# Designing a minibinder against YabA

The target is replication initiation control protein YabA from Streptococcus mutans serotype c.

Target sequence: MDKKDLFDVFDGFSQNLMETLAEAEALKKQVQDLVEQNASLRLENDKLRDRLSHFSQMEESDPSSKAISSRKENLENIYEDGFHICTFFYGQRRENNEDCAFCMELLYRE

Starting binder, the first template: SPAEIIEEAIEALRELMERAKAKGLPVPSEANKMEEELEEMKKDPSPESVEYAKDNAEKFKNFKL

Every structure and effect on binding described here comes from computation, not experiment.

## 1. S49I, F60W, L65D

Q: Binder S49 grazes target A39, while F60 and L65 rest on target F88 and E105, respectively. Would one expect the S49I, F60W, L65D mutant to bind less well than the template?

A: Yes, predicted binding is far weaker, and the template stays. The mutant cannot be placed reliably on the target, so contacts offer no explanation. A bulkier ring or a new acid near target E105 might be responsible.

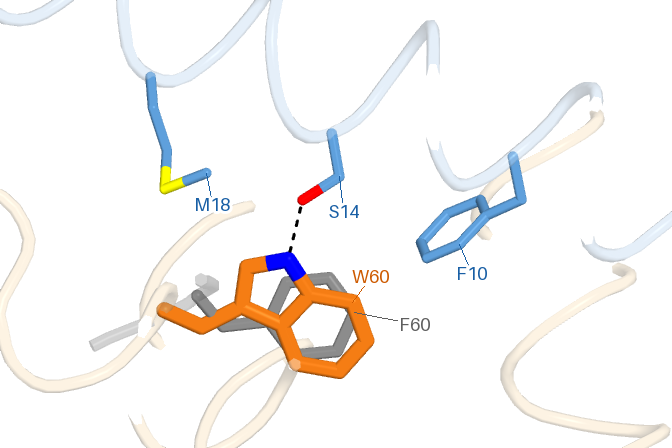
F60W with the old binder overlaid on the new pose, showing the old side chain in gray, the new in orange and target F10, S14 and M18 in blue. Throughout, dashed lines are the polar contacts of just the one model drawn; the description keeps to bonds found in a majority of the models.

## 2. M34L, E37Q, K64W

Q: Binder M34 touches target F89, E37 forms a salt bridge with target R42, and K64 brushes target E105 and R109. How do M34L, E37Q and K64W look for binding?

A: Unremarkable, with predicted binding about the same, so none is kept. L34 still meets target F89, Q37 hydrogen-bonds to target R42, and W64 lies against target F102 and E105. Binder L65 loses target E105, perhaps offsetting the gain.

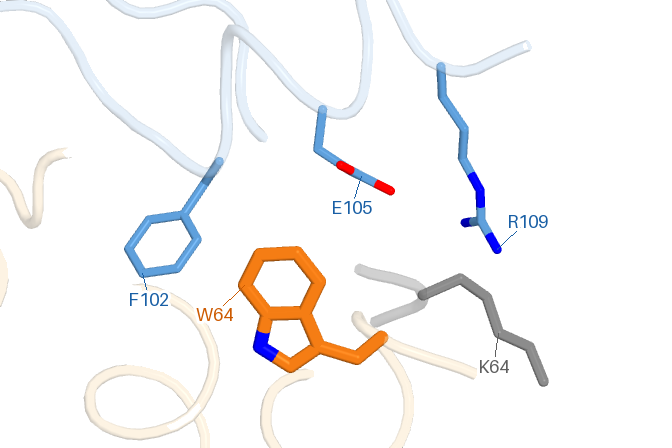
K64W with target F102, E105 and R109.

## 3. L25M, E30L, D55G

Q: Binder L25 touches target A101. E30 hydrogen-bonds to target H84 and the E95 backbone, lying against target F89 and E95, and D55 sits near target D46 and D50. Do L25M, E30L and D55G weaken or strengthen the association?

A: They are predicted to strengthen it, and this mutant becomes the template. M25 keeps target A101, L30 rests on target F89 and Q92, and G55 has no lasting contact. Removing acids from acidic surroundings may ease repulsion, though no change is tested alone.

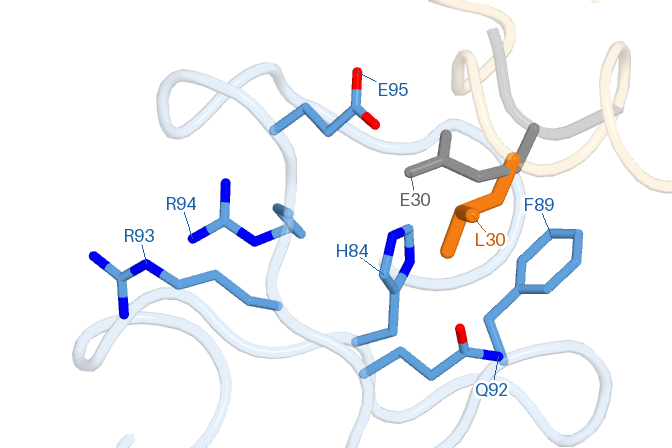
E30L with target H84, F89, Q92 and E95.

## 4. K33H, M41Q

Q: Binder K33 has no stable partner in this template, and M41 lies against target A39 and R42. Is the K33H, M41Q mutant expected to bind less well than the template?

A: Yes, predicted binding is much weaker, and both changes are dropped. No dependable bound arrangement emerges. Polar glutamine may suit the site less well than methionine, but the histidine cannot be ruled out.

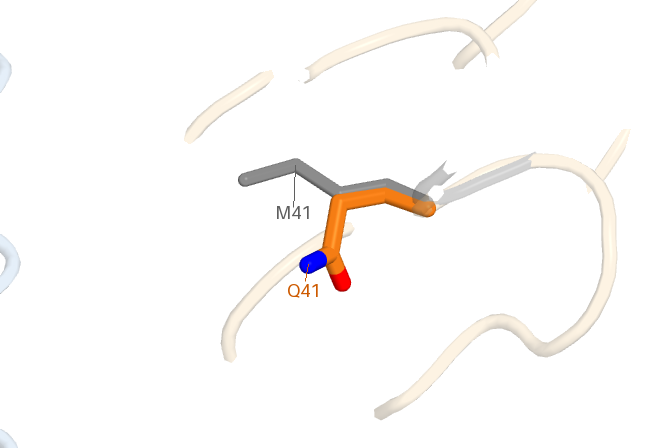
M41Q, with the old binder overlaid on the new pose.

## 5. P28W, M34F, L65E

Q: Binder P28 nestles among target H84, F89, C100 and F102; M34 touches target F89, and L65 target F102 and E105. How do P28W, M34F and L65E look for binding?

A: Very poor; predicted binding deteriorates sharply, and the template stands. The complex is too uncertain to read contacts from. Two larger rings could crowd the area around target F89, and the new acid could repel target E105.

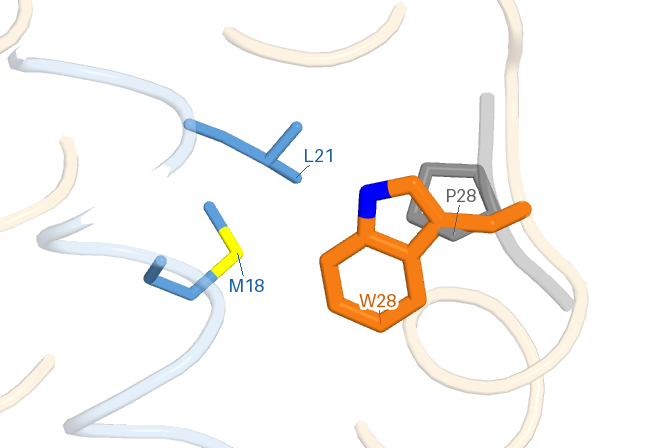
P28W with target M18 and L21, the old binder overlaid on the new pose.

## 6. N32Y, D44M, N56M

Q: Binder N32 has no lasting contact, loop residue D44 skims target Q32, and N56 skims target D46. Do N32Y, D44M and N56M weaken or strengthen the association?

A: They strengthen it slightly in the model, and all carry forward. M44 settles against target V31, Q32 and V35, whereas Y32 finds no partner and M56 only grazes target D46 and F88. Covering the two nonpolar valines is a plausible source of the gain.

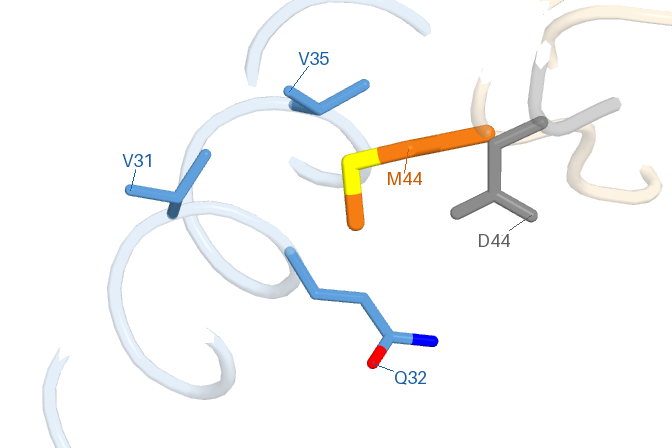
D44M with target V31, Q32 and V35.

## 7. L30E, K33R

Q: Binder L30 touches target H84, F89 and Q92, while K33 lacks a steady partner. Would one expect the L30E, K33R mutant to bind less well?

A: No, comparable binding is expected, and the template is retained. E30 regains hydrogen bonds to target H84 and the E95 backbone, and R33 forms a salt bridge with target E95. These may balance the cost of placing one acid beside another.

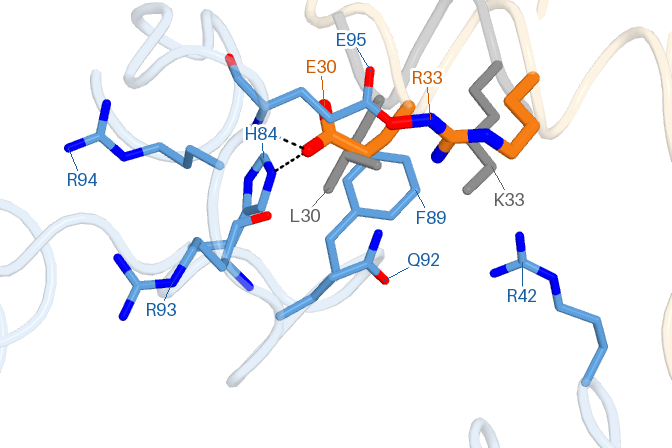
L30E and K33R with target residues including H84, F89 and E95.

## 8. L16A, L30E, M56Q

Q: Binder L16, in the first helix, leans on target F88 and F102. L30 meets target H84, F89 and Q92, and M56 brushes target D46 and F88. How do L16A, L30E and M56Q look for binding?

A: Poor; modelled binding deteriorates, so the mutant is set aside. A16 reaches target F102 but no longer F88, while E30 and Q56 hydrogen-bond to target H84 and D46, respectively. Since mutant 7 tolerates L30E, lost hydrophobic contact at binder position 16 is a reasonable suspect.

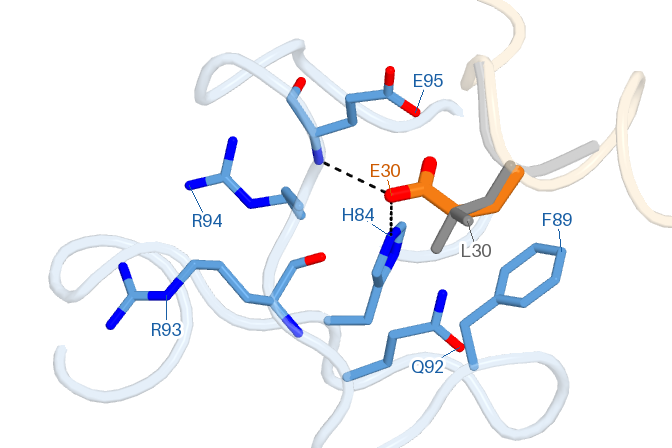
L30E with target H84, F89, Q92 and E95.

## 9. E18R, M25L, L30E, E48A

Q: Binder E18 has no regular contact, M25 touches target A101, L30 target H84, F89 and Q92, and E48 target S40. Do E18R, M25L, L30E and E48A weaken or strengthen the association?

A: A slight strengthening is predicted, making this the template. R18 stays unengaged, L25 keeps target A101, E30 recovers its hydrogen bonds, and A48 fits against target A39 and S40. The alanine's fit or a less negative binder might help, but the contacts single out no cause.

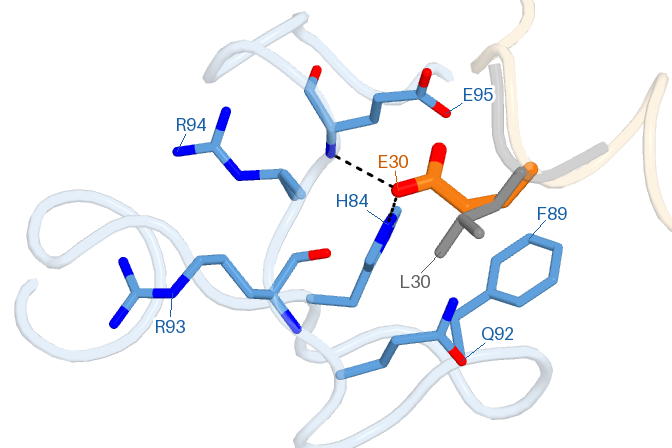
L30E beside target H84, F89 and Q92 through E95.

## 10. I6V, K33R, M56N

Q: Binder I6 has no steady contact, K33 now pairs with target E95, and M56 grazes target D46 and F88. Is the I6V, K33R, M56N mutant expected to bind less well than the template?

A: No, similar binding is predicted, and none of the changes is adopted. R33 preserves the salt bridge, suggesting that either base serves. N56 gains a hydrogen bond to target D46 as binder K59 loses its salt bridge there, possibly an even trade.

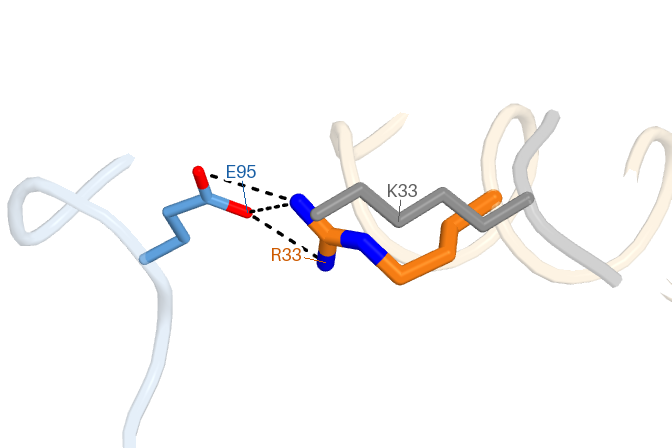
K33R with target E95.

## 11. E30Q, K33E, A48E

Q: Binder E30 hydrogen-bonds to target H84 and the E95 backbone, K33 pairs with target E95, and A48 touches target A39 and S40. How do E30Q, K33E and A48E look for binding?

A: A little poorer; predicted binding slips slightly, and the template stays. Q30 bonds to target H84 and the R93 backbone, and E48 adds target L43. E33 puts a like charge beside target E95 in place of a salt bridge, which may explain the dip.

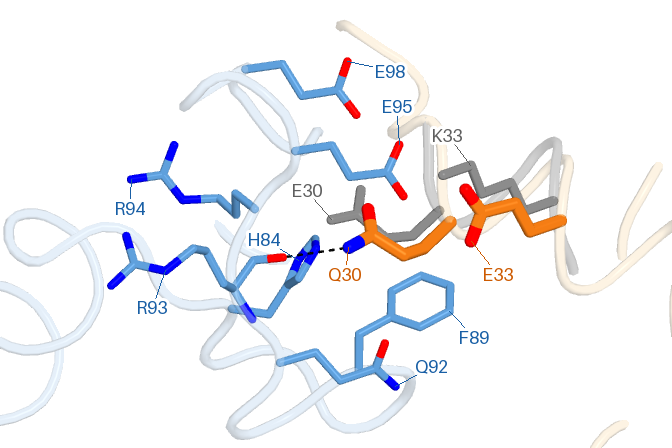
E30Q and K33E with target H84, F89, R93, E95 and E98.

## 12. P26K, P28F

Q: Binder P26 rests on target D99 and M104 and shares a backbone hydrogen bond with target A101. P28 meets target H84, C100 and F102. Do P26K and P28F weaken or strengthen the association?

A: They weaken it in the model and are discarded. K26 loses the backbone bond and scarcely reaches target A101. F28 spreads over target F89, E98, C100, A101 and F102 but leaves H84. Proline restricts the backbone, so the original pair may hold this loop in a shape that fits.

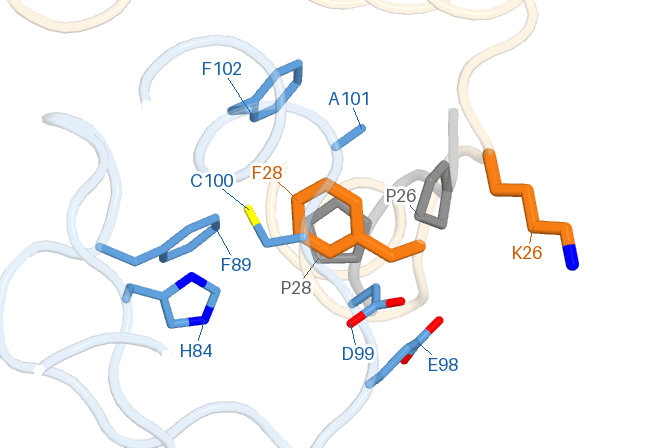
P28F and P26K with target H84, F89 and E98 through F102.

## 13. P26A, E37M, M44D

Q: Binder P26 contacts target D99, A101 and M104, E37 pairs with target R42, and M44 covers target Q32 and V35. Would one expect the P26A, E37M, M44D mutant to bind less well?

A: Yes, predicted binding is weaker, so the template holds. A26 keeps the backbone bond but loses target M104, M37 touches target R42 without a salt bridge, and D44 only skims target Q32. Reduced nonpolar contact in both loops probably contributes.

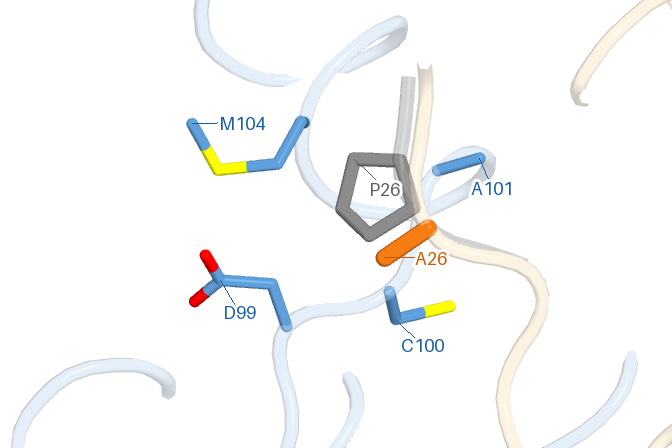
P26A with target D99, C100, A101 and M104.

## 14. E4A, A12L, K64L

Q: Binder E4 and A12 have no lasting contacts, and the K64 backbone hydrogen-bonds to target R109. How do E4A, A12L and K64L look for binding?

A: Unremarkable; computed binding is essentially unchanged, and the template remains. None of the new side chains steadily engages the target. Small shifts may cancel: binder M44 gains target V31, for example, while L65 loses target F102 and E105.

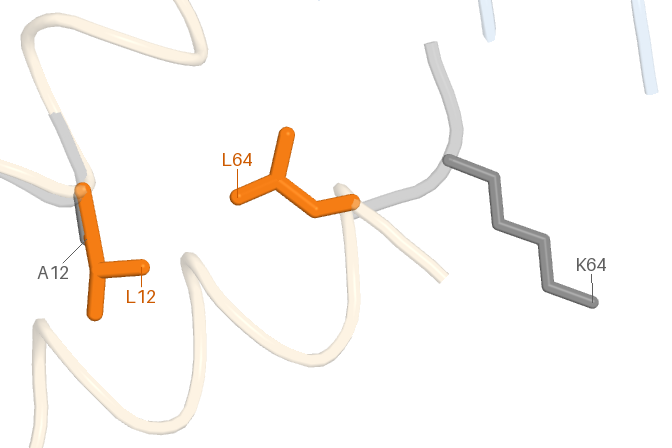
K64L and A12L, with the old binder overlaid on the new pose.

## 15. A22E, E30Q, E37M, S46D

Q: Binder A22 has no steady partner, E30 bonds to target H84 and the E95 backbone, E37 pairs with target R42, and S46 brushes target E36 and A39. Do A22E, E30Q, E37M and S46D weaken or strengthen the association?

A: They are predicted to weaken it and are not kept. Q30 still bonds to target H84, but E22, M37 and D46 make no stable contact. Losing hold of target R42 may matter, as may binder M41 and M44 slipping from target A39 and Q32.

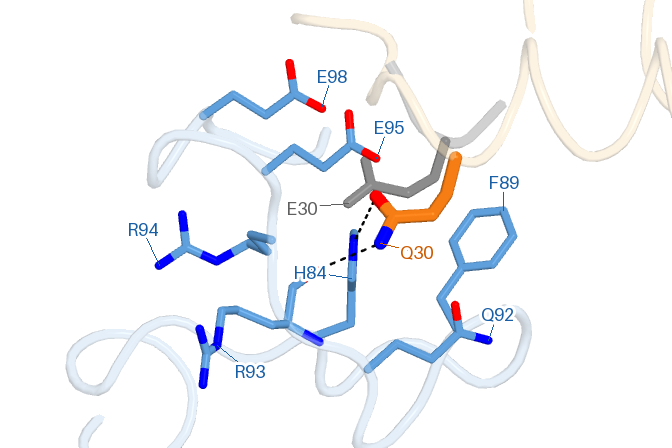
E30Q with target H84, F89, R93 and E95.

## 16. L25W, E37W, M44Y

Q: Binder L25 touches target A101, E37 pairs with target R42, and M44 covers target Q32 and V35. Is the L25W, E37W, M44Y mutant expected to bind less well than the template?

A: No, comparable binding is predicted, and the template stays. W25 adds target M104 and E105, W37 lies on target N38 and R42, and Y44 adds target V31. The broader contact may just compensate for the missing salt bridge.

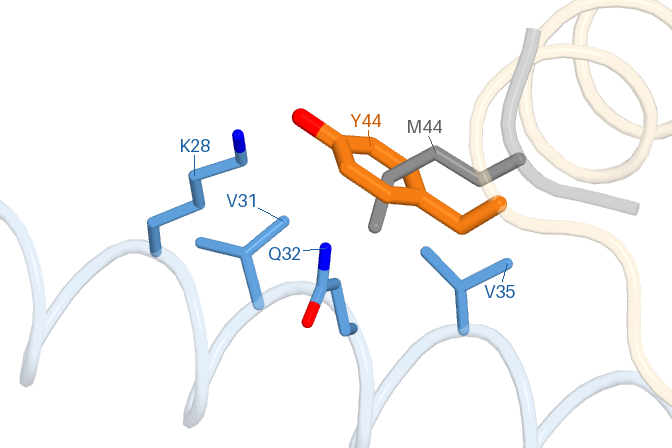
M44Y with target K28, V31, Q32 and V35.

## 17. E40L, K64L

Q: Binder E40, in the second helix, has no lasting contact, and the K64 backbone bonds to target R109. How do E40L and K64L look for binding?

A: Promising: predicted binding improves, and this mutant becomes the template. L40 meets target V35 and binder M44 gains target V31, while L64 has no steady partner. Fuller cover of the valines may help, but neither change is tested alone.

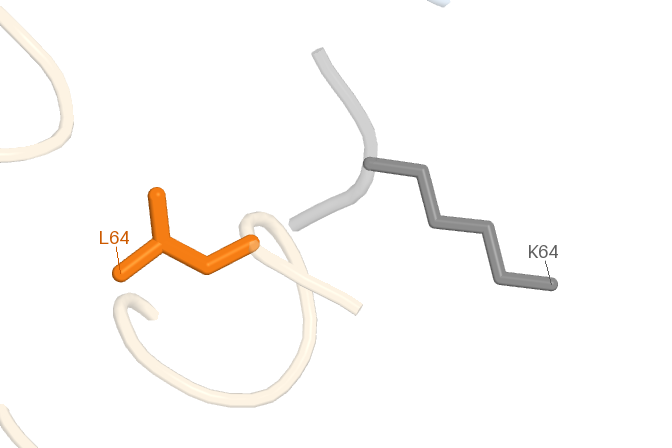
K64L, with the old binder overlaid on the new pose.

## 18. E4A, A48E

Q: Binder E4 makes no regular contact, and A48 sits against target A39 and S40. Do E4A and A48E weaken or strengthen the association?

A: Neither, by prediction, so the template stands. A4 remains unengaged, and E48 keeps target S40 while exchanging target A39 for L43. Binder position 48 appears to accept either side chain.

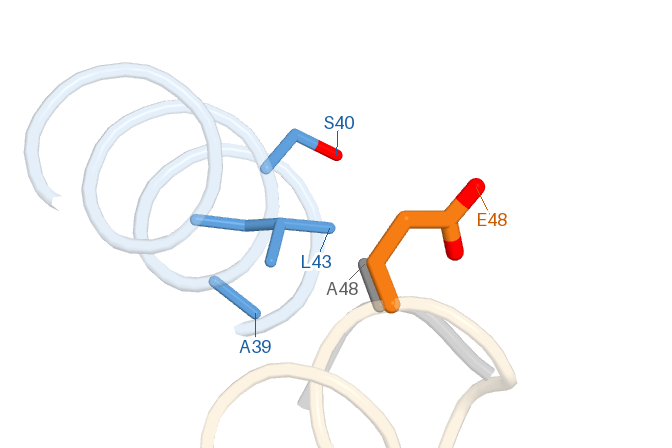
A48E with target A39, S40 and L43.

## 19. E4A, L40E, K43E

Q: Binder L40 touches target V35, while E4 and K43 lack steady partners. Would one expect the E4A, L40E, K43E mutant to bind less well?

A: No, similar binding is expected, and the template is kept. E40 loses target V35, but binder E37 and M41 gain packing against target R42, perhaps compensating. This cautions against crediting L40 alone for the gain in mutant 17.

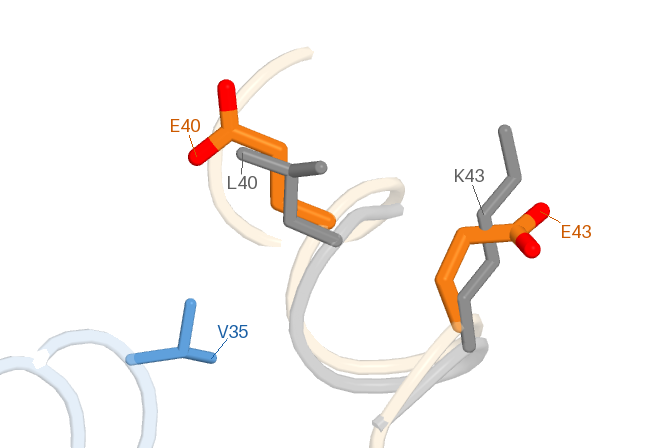
L40E and K43E with target V35.

## What this target wants from a binder

Mutant 17 is the best overall. It is predicted to bind far better than the starting binder, with moderate confidence in its modelled interface. It carries E18R, N32Y, E40L, D44M, E48A, D55G, N56M and K64L.

Final binder: SPAEIIEEAIEALRELMRRAKAKGLPVPSEAYKMEEELELMKKMPSPASVEYAKGMAEKFKNFLL

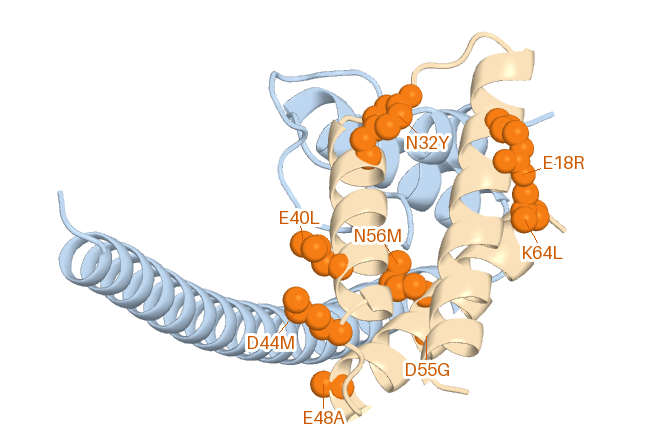
The final complex, with the target pale blue, the binder pale orange and side chains that differ from the start as orange spheres.

The predictions favor nonpolar cover over two parts of the target. Binder L16, P28, M34, M56, F60 and F63 surround target F88, F89 and F102. Binder L40, M41, M44 and A48 line the target helix from V31 to S40, although glutamate is tolerated at binder positions 40 and 48. Prolines at binder positions 26 and 28 appear to suit the loop that bonds to the target A101 backbone.

Among polar contacts, the favored design has a base at position 33 for target E95, K59 for target D46 and D50, and no acid at position 55. Binder position 30 accepts glutamate or leucine. At binder position 37, glutamate, glutamine and tryptophan all engage target R42 with comparable predicted binding, whereas both mutants carrying methionine there fare worse.

Because the changes come in groups, each warning is an inference. The predictions argue against bulky rings at binder position 28, tryptophan at 60, trimming L16, glutamine at 41, aspartate at 44, and acids at 33 or 55, where they face the target's own negative charges.